Substitutions in a nanobody against a DUF4258 domain-containing protein

The target, possibly a single domain of a DUF4258 domain-containing protein from the FCB group: MQNRLKLRRHAHERRFKRDIRRDEIREVLENGEVIEERPEATPFPKYTMLGWTRYGSRPLHVVAADDEEKDVTYVLTVYEPDPDLWTDDFREKRD

The starting nanobody, which is the binder: QVQLVESGGGLVQAGDSLRLSCAASGRNFEYLTMGWFRQAPGKERERVASIRPRSGSTDYADSVKGRFTISRDNAKRTLYLQMNTLKPEDTAVYYCAAKLIGLDYYWGQGTQVTVSS

Co-folded model of the target and the binder:
């Protein structure tokens, strides 16, 4: 099976520092919810997915871009959203 | 997780038409690459048709071009395969499949299509 989920350098560095596993990123992409889109982004449309890992105790945001032609998803960044900056459901930034 | 349920299979005569449906449950339907695959007895599963989520681009196996049409209805969360001018060699179990870009397919249970001479 080819690896069609590719972490950009910044996402790779952040996931190690924040103890975010590759399988957690895959779980968010497979089961999460799109909470923000930038369909006009170049070179590929971007989106942010919210998902929950560690048995529902850990929210993650995965920012990704899709190359439909190559069937590749680029993970641009990943982070656990700060509850001081995001609403209680982590779908929107606080005012 | 996406769950896929196929319907519309059956026994038909060569030359007939048949429409397969695949009801999808779960999130992000409009972001899924979806497709139909088939497997005849003693043969490997082969792609019949696929449709990409954003561009809507379709792709067909050479053996079905001009006869089969894949489509999707985001409001009904349903994928379709319209099969016209059926031939005995189209006999197979037909599977609905879906995935997000860069990830692996989820599969339905399959629906039997049998085309008699």
């Amino acid at each position: 099976m080819q690896n069609r989920l590719k972490l950009r350098r910044h996402a790779h560095e952040r996931r190690f520092k924040r103890d975010i596993r590759r399988d957690e990123i895959r779980e968010v992409l497979e089961n999460g919810e799109v909470i923000e889109e930038r369909p006009e982004a170049t070179p590929f449309p971007k989106y942010t997915m919210l998902g929950w890992t560690r048995y529902g105790s850990r929210p993650l945001h995965v920012v990704a871009a899709d190359d439909e032609e190559k069937d590749v998803t680029y993970v641009l960044t990943v982070y656990e959203p700060d509850p001081d900056l995001w609403t209680d459901d982590f779908r929107e930034k606080r005012d | 997780q996406v769950q896929l349920v196929e319907s519309g299979g059956g026994l038909v005569q060569a030359g007939d038409s048949l429409r397969l449906s695949c009801a999808a449950s779960g999130r992000n339907f409009e972001y899924l690459t979806m497709g139909w695959f088939r497997q005849a007895p003693g043969k490997e599963r082969e792609r019949v048709a696929s449709i990409r989520p954003r561009s809507g681009s379709t792709d067909y196996a050479d053996s079905v071009k001009g006869r089969f049409t894949i489509s999707r209805d985001n409001a009904k969360r349903t994928l379709y395969l319209q099969m016209n001018t059926l031939k005995p060699e189209d006999t197979a179990v037909y599977y609905c499949a879906a995935k997000l870009i860069g990830l692996d397919y989820y599969w339905g249970q399959g629906t039997q299509v049998t085309v008699s001479s």

The site on the target is largely acidic. Its strands contribute Glu33, Glu37, Asp66 and Asp71 alongside Val34, Tyr47 and Val72, its loops add Arg4, Pro45, Glu68 and Glu69, and a helical stretch presents Leu29 and Glu30. Residues are numbered sequentially along each chain, not by an antibody scheme. All structures here are predicted, and every effect comes from comparing modelled interfaces, with nothing measured. Each variant is compared with the parent sequence, the best design up to that point.

The first variant is Asn28→Phe + Leu103→Ile. In the binder's CDR1, Asn28 hydrogen-bonds to the backbone of target Gly32, while Leu103 in CDR3 rests against target Leu29 and Glu30. The variant is predicted to bind much worse, and no reliable complex emerges. Phenylalanine cannot make that hydrogen bond and isoleucine branches closer to the backbone, so either could be responsible.

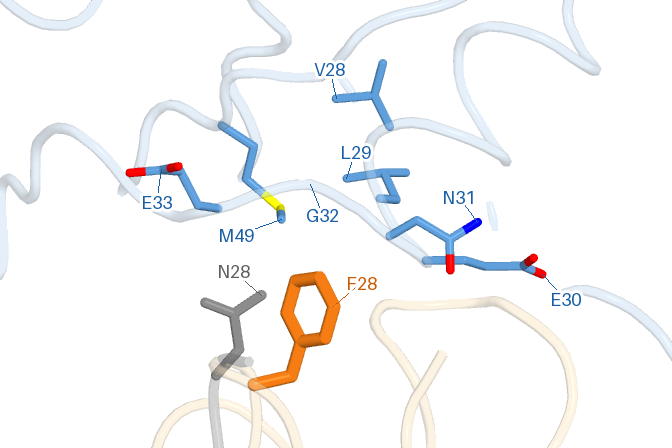
Asn28→Phe near target Asn31, Gly32 and Glu33, with the old side chain gray, the new one orange and target residues blue. Dashes in these pictures mark polar contacts in a single prediction; some don't hold up in repeat predictions, and the text doesn't count them.

Tyr31→Phe removes a hydroxyl from a CDR1 ring that lies on target Val34 and Glu37 and hydrogen-bonds to the latter. Predicted binding is essentially unchanged, and the parent sequence stays. Phenylalanine loses the bond but keeps the packing and also reaches target Tyr47, suggesting that the ring matters more than the hydroxyl.

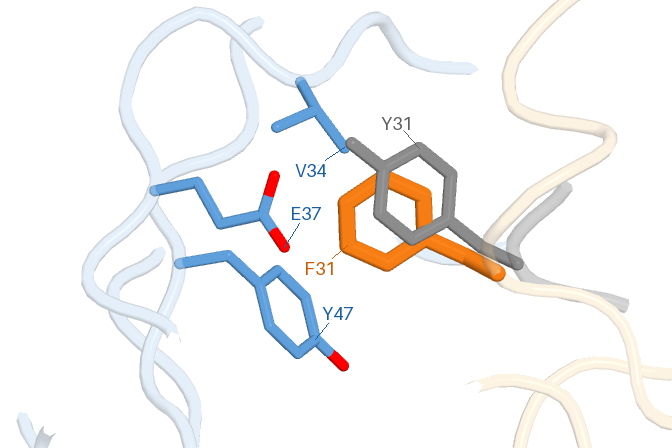
Tyr31→Phe beside target Val34, Glu37 and Tyr47.

Gly102→Arg adds a long, charged side chain to CDR3, where the glycine backbone hydrogen-bonds to target Asp71. Predicted binding is sharply reduced, with no dependable placement of the binder. Despite the acid nearby, there may be too little room for arginine, or the loop may need glycine's flexibility.

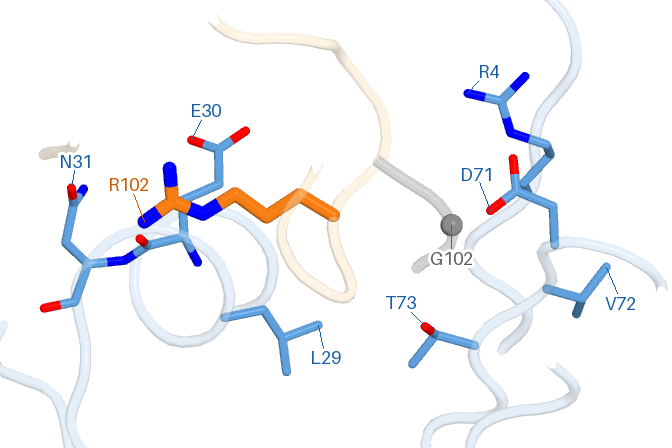
Gly102→Arg, laid onto the parent's pose, among target Arg4, Leu29, Asp71 and Thr73.

Next comes Arg52→Asn + Leu103→Tyr + Tyr106→Phe. Arg52 in CDR2 lies against target Glu68 and forms a salt bridge with Glu69, Leu103 covers target Leu29 and Glu30, and Tyr106 only grazes Glu30 and Asn31. This combination is predicted to bind far worse and yields no trustworthy pose. Lost charge at 52 and extra bulk at 103 are both plausible causes.

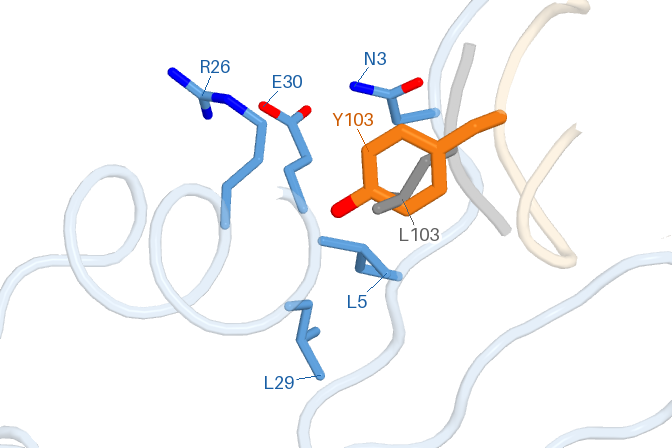
Leu103→Tyr near target Arg26, Leu29 and Glu30.

Arg27→Lys + Tyr31→Phe + Lys99→Arg alters the binder's salt bridges from Arg27 to target Glu33 and from Lys99 to target Asp71, along with the ring on Val34 and Glu37. Predicted binding stays about level, so the variant is set aside. Lys27 touches Glu33 without a salt bridge, Phe31 keeps its packing, and Arg99 holds Asp71 but sits near the like-charged target Arg4. Binder Leu100 gains contact with target Leu29, while the salt bridges from binder Arg52 and Arg54 and the Gly102 hydrogen bond disappear. Those contacts may be individually dispensable, or their loss may be offset.

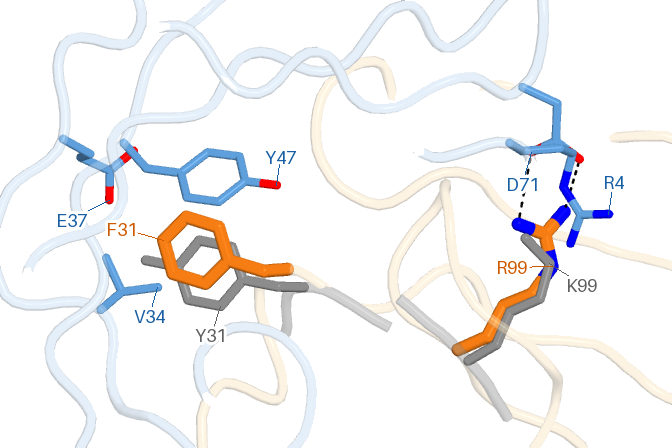
Tyr31→Phe + Lys99→Arg with target Arg4, Val34, Glu37, Tyr47 and Asp71.

In Arg52→Gln + Ser55→Ile + Asp104→Pro, the original Arg52 pairs with target Glu69, Ser55 hydrogen-bonds to target Glu68 through both backbone and side chain, and Asp104 touches target Met1. Predicted binding drops steeply, and the binder has no well-defined position. The variant strips polar partners from an acidic loop and adds a rigid proline to CDR3, any of which could be costly.

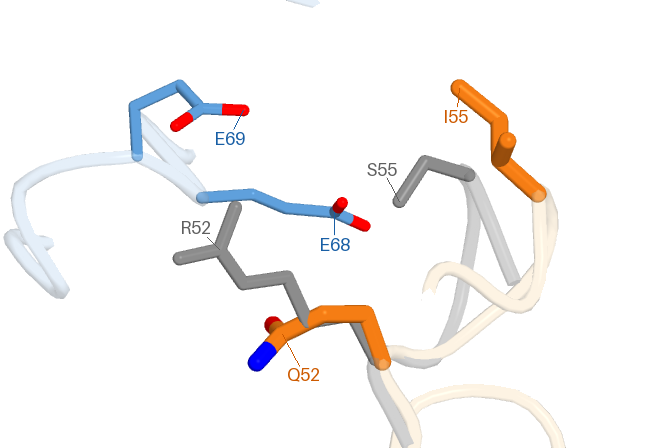
Arg52→Gln + Ser55→Ile, laid onto the parent's pose, beside target Glu68 and Glu69.

Arg27→His + Asp104→Asn replaces the binder's partner for target Glu33 and the residue touching target Met1. The pair is predicted to bind much worse, without a credible complex. Histidine is shorter and mostly uncharged, so it may serve Glu33 poorly, though the change at 104 could also contribute.

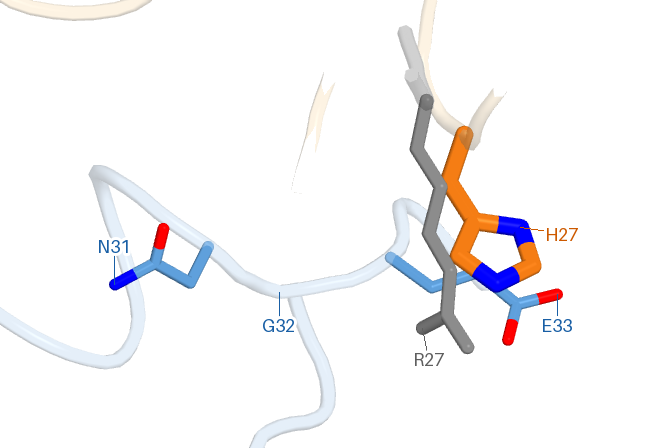
Arg27→His near target Asn31, Gly32 and Glu33.

Ser55→Leu + Tyr106→Asp changes the serine bonded to target Glu68 and the tyrosine that brushes target Glu30 and Asn31. Predicted binding is greatly reduced, and the pose is uncertain. Leucine offers Glu68 no hydroxyl, and aspartate may bring an unwelcome negative charge toward Glu30.

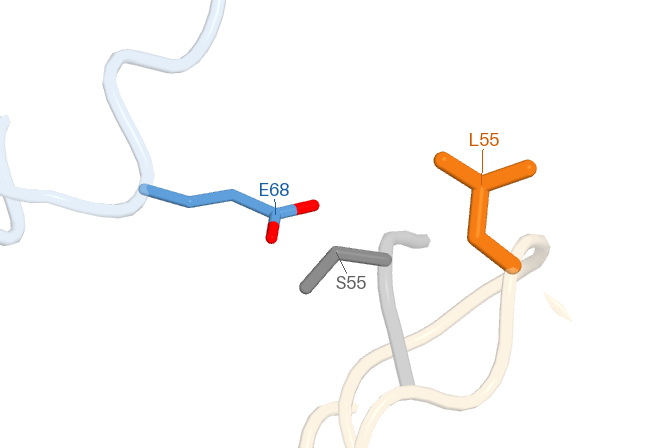
Ser55→Leu beside target Glu68.

Asn28→Thr + Ser55→Thr puts threonine at two hydrogen-bonding positions, facing the target's Gly32 backbone and Glu68 respectively. The result is predicted to bind far worse, again with no reliable pose. Threonine is still polar, so reach and shape probably matter at one or both positions.

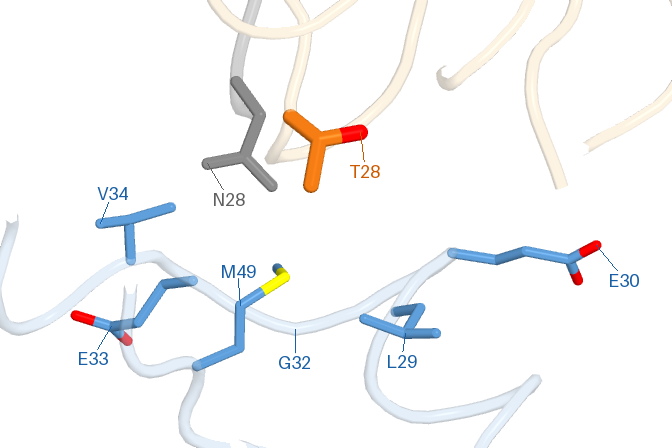
Asn28→Thr near target Gly32, Glu33 and Val34.

Arg54→Tyr replaces a CDR2 residue that lies on target Pro45 and Tyr47, forms a salt bridge with Asp66 and bonds through its backbone to Glu68. The variant is predicted to bind much better and becomes the parent sequence. Tyr54 packs against Pro45, Asp66 and Glu68, hydrogen-bonds to Asp66 and keeps the backbone bond. Binder Tyr31 shifts its packing from target Glu37 to Tyr47, and binder Pro53 eases off Glu68. A rigid ring probably fills this spot better than a flexible arginine, while its hydroxyl still satisfies the aspartate.

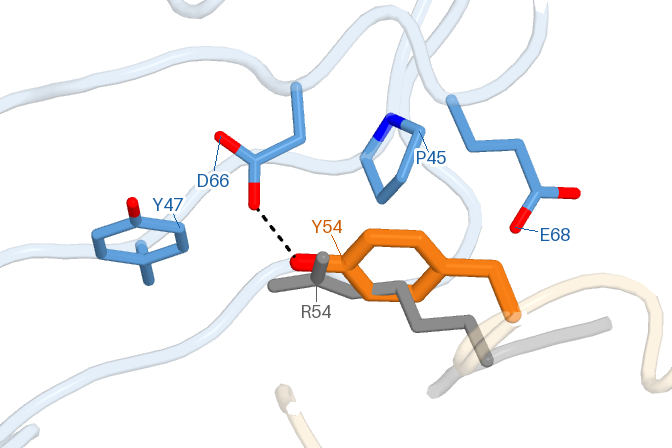
Arg54→Tyr among target Pro45, Tyr47, Asp66 and Glu68.

Tyr105→Leu changes a CDR3 residue with no stable contact to the target. Predicted binding is reduced, and the tyrosine stays. Leucine makes no stable contact either, and binder Gln1 gains a backbone hydrogen bond to target Asn31, so the contacts do not explain the result. The tyrosine may help support the loop.

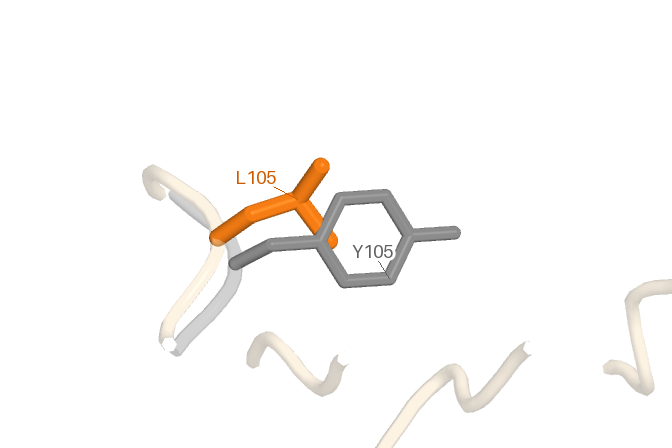
Tyr105→Leu, with no target residue close enough to be drawn.

Arg27→Lys + Lys99→Arg is now made with Tyr54 present. Here Arg27 touches target Glu33, bonds to the Asn31 backbone and lies near Arg91, while Lys99 pairs with target Asp71 close to Arg4. Predicted binding is improved, and both substitutions are carried forward. Lys27 forms a salt bridge with Glu33, and Arg99 keeps the one with Asp71, though both remain near the target's arginines. Target Arg4 gains a salt bridge from binder Asp104 and a backbone hydrogen bond from Leu103. Binder Gln1 also bonds to target Asn31, while Gly102 loses its bond to Asp71. The new charge pairs may explain the gain, which seems to depend on context, since the same swaps changed little alongside Phe31 and Arg54.

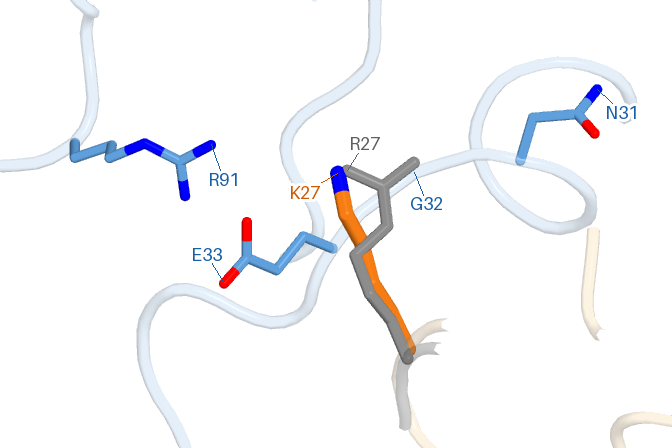
Arg27→Lys near target Asn31, Glu33 and Arg91.

The following variant is Tyr31→Phe + Arg52→Lys + Tyr106→Arg. Tyr31 sits on target Val34 and Tyr47 and hydrogen-bonds to Glu37, Arg52 leans on target Glu68, and Tyr106 has no lasting contact. This variant is predicted to bind better and takes over as the parent sequence. Phe31 packs against Val34, Glu37 and Tyr47, Lys52 stays on Glu68, Arg106 just reaches target Glu30 and Asn31, and binder Gln1 loses its hydrogen bond. Broader ring packing or added positive charge near Glu30 could help, but no single substitution can be credited.

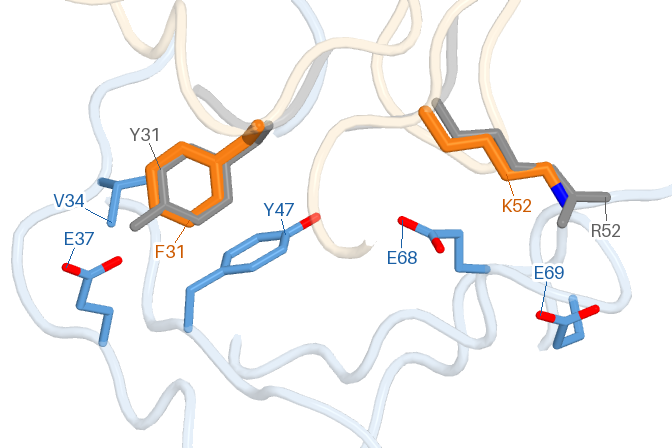
Tyr31→Phe + Arg52→Lys with target Val34, Glu37, Tyr47, Glu68 and Glu69.

Phe31→Ser + Lys52→Arg + Tyr54→Arg changes the ring on target Val34, Glu37 and Tyr47, the lysine on Glu68, and the ring on Pro45, Asp66 and Glu68. Predicted binding is heavily reduced, with no convincing complex. Removing both aromatic rings probably takes away too much packing.

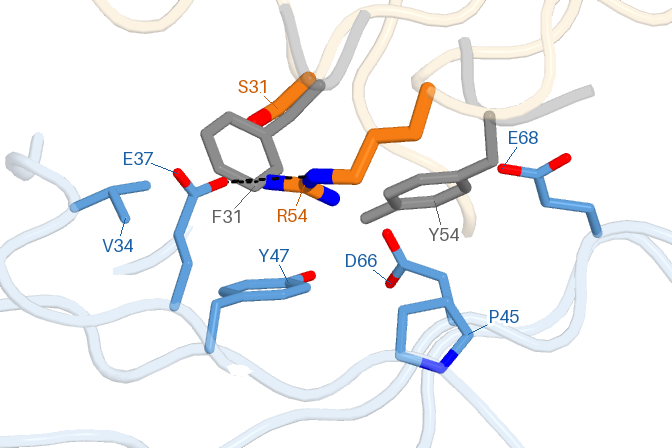
Phe31→Ser + Tyr54→Arg with target Val34, Glu37, Pro45, Tyr47 and Asp66.

Gly102→Val adds a branched side chain where glycine now only skims target Arg4, Leu5, Arg26, Asp71 and Thr73. It is predicted to bind much worse. Valine does pack against target Arg4, Leu5 and Leu29, but binder Ile101 trades its backbone hydrogen bond with Thr73 for one with Arg4, and binder Leu103 leaves Leu29. The side chain seems to displace the loop, which fits the earlier result with arginine.

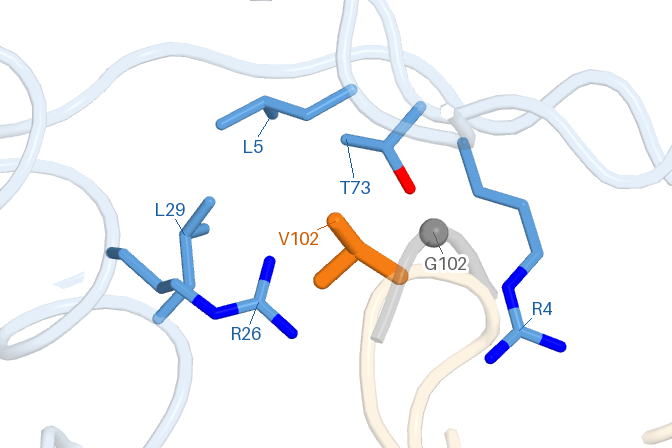
Gly102→Val among target Arg4, Leu5, Arg26, Leu29 and Thr73.

In Pro53→Ser + Ser55→Asn + Ile101→Val, the original Pro53 grazes target Glu68 and Ser55 hydrogen-bonds to it. Ile101 packs against target Asp66, Glu68, Asp71 and Val72 and bonds through its backbone to Thr73. Predicted binding falls a long way. Ser53 bonds to Glu68, but Asn55 makes no steady contact and the shorter Val101 misses Val72. Binder Leu100 picks up target Met49, while Tyr54 loses its bond to Asp66 and CDR1 loses some packing on Val34 and Tyr47. The damage appears to be spread across the loops.

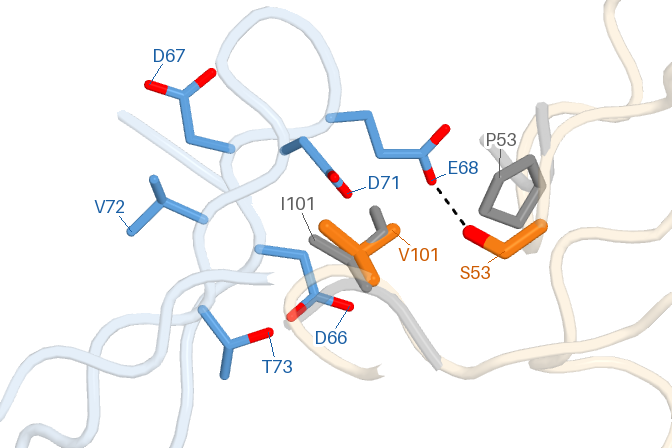
Pro53→Ser + Ile101→Val near target Asp66, Glu68, Asp71 and Val72.

Lys27→Arg + Lys52→Asn + Tyr54→Arg alters the salt bridge to target Glu33, the contact with Glu68 and the ring beside Pro45 and Asp66. The variant is predicted to bind far worse. Arg27 hardly meets Glu33, although Asn52 hydrogen-bonds to Glu68 and Arg54 forms salt bridges with target Glu37 and Asp66. These new polar contacts apparently cannot make up for what is lost.

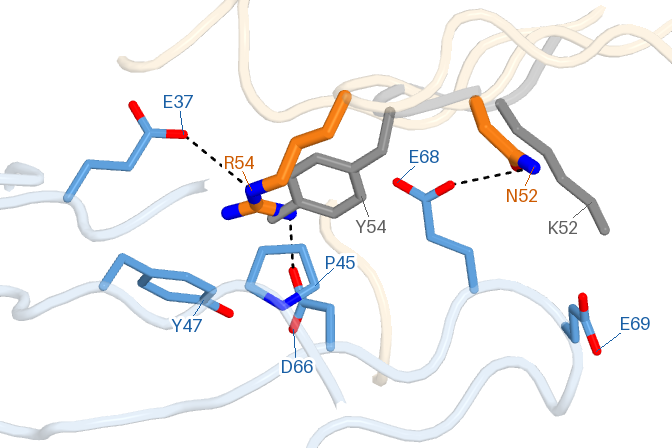
Lys52→Asn + Tyr54→Arg with target Glu37, Pro45, Tyr47, Asp66 and Glu68.

Tyr54→Arg + Asp104→Gln replaces the tyrosine bonded to target Asp66 and the aspartate paired with target Arg4. Predicted binding is again much reduced. Arg54 pairs with target Glu37 and no longer holds Asp66, and Gln104 has no steady partner, although binder Lys52 gains a salt bridge to Asp71 and Pro53 packs against Glu68. The loss agrees with the preference for tyrosine at 54, and the broken Arg4 pair may add to it.

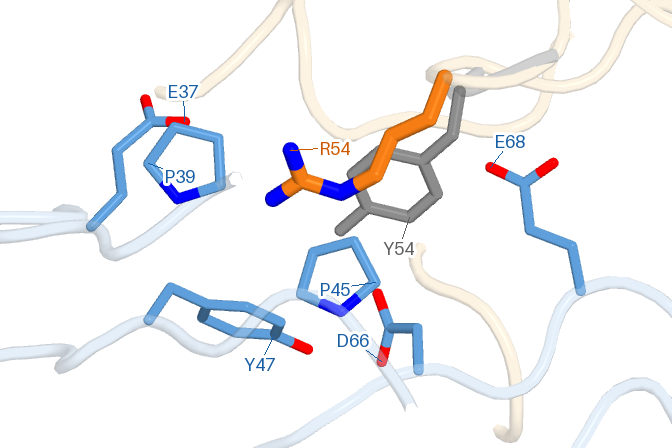
Tyr54→Arg near target Glu37, Pro45, Tyr47, Asp66 and Glu68.

Arg99→Lys restores the starting residue where arginine pairs with target Asp71 near Arg4. Predicted binding is about the same, and the parent sequence keeps arginine. Lysine makes the same salt bridge, while binder Lys52 pairs with target Glu69 and Gly102 regains its bond to Asp71. Either positive residue seems to serve, hinting that the earlier paired gain owed more to Lys27.

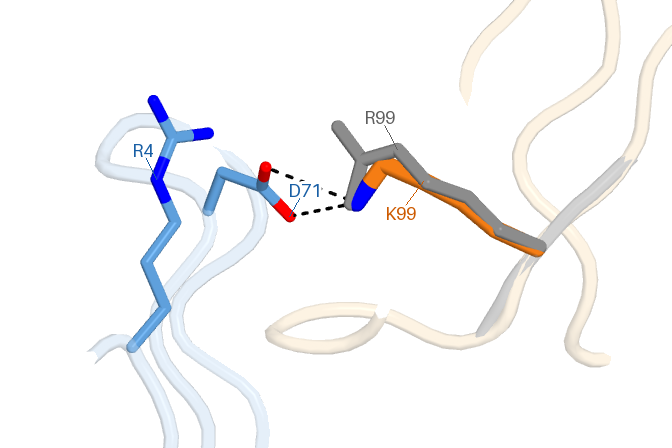
Arg99→Lys beside target Arg4 and Asp71.

The best design overall carries Arg27→Lys + Tyr31→Phe + Arg52→Lys + Arg54→Tyr + Lys99→Arg + Tyr106→Arg. It has a confidently modelled interface and is predicted to bind much better than the starting nanobody.

Its sequence: QVQLVESGGGLVQAGDSLRLSCAASGKNFEFLTMGWFRQAPGKERERVASIKPYSGSTDYADSVKGRFTISRDNAKRTLYLQMNTLKPEDTAVYYCAARLIGLDYRWGQGTQVTVSS

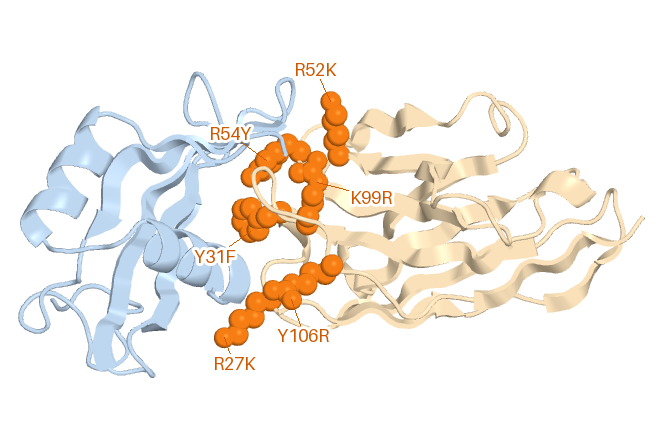
The whole final complex, with the target pale blue, the binder pale orange and the side chains that differ from the start as orange spheres.

Against this target, the predictions favor aromatic packing combined with well-placed charges. The clearest preference is for tyrosine at binder position 54, lying on target Pro45 and Glu68 and bonding to Asp66. At 31, either phenylalanine or tyrosine suits the patch around target Val34, Glu37 and Tyr47. The favored charges are lysine at 27 for target Glu33, lysine or arginine at 99 for Asp71, probably a basic residue at 52 near Glu68, and aspartate at 104 for Arg4.

The predictions also favor keeping Gly102 free of a side chain and retaining Tyr105, despite its lack of direct contact. Asn28 on the target backbone, Ser55 on Glu68, Ile101 on Val72 and its neighbors, and Leu103 on Leu29 and Glu30 look worth preserving, though they were changed only in combinations. What they discourage is crowding CDR3, disturbing the small polar residues, and giving up a well-fitted ring for arginine simply because the site is acidic.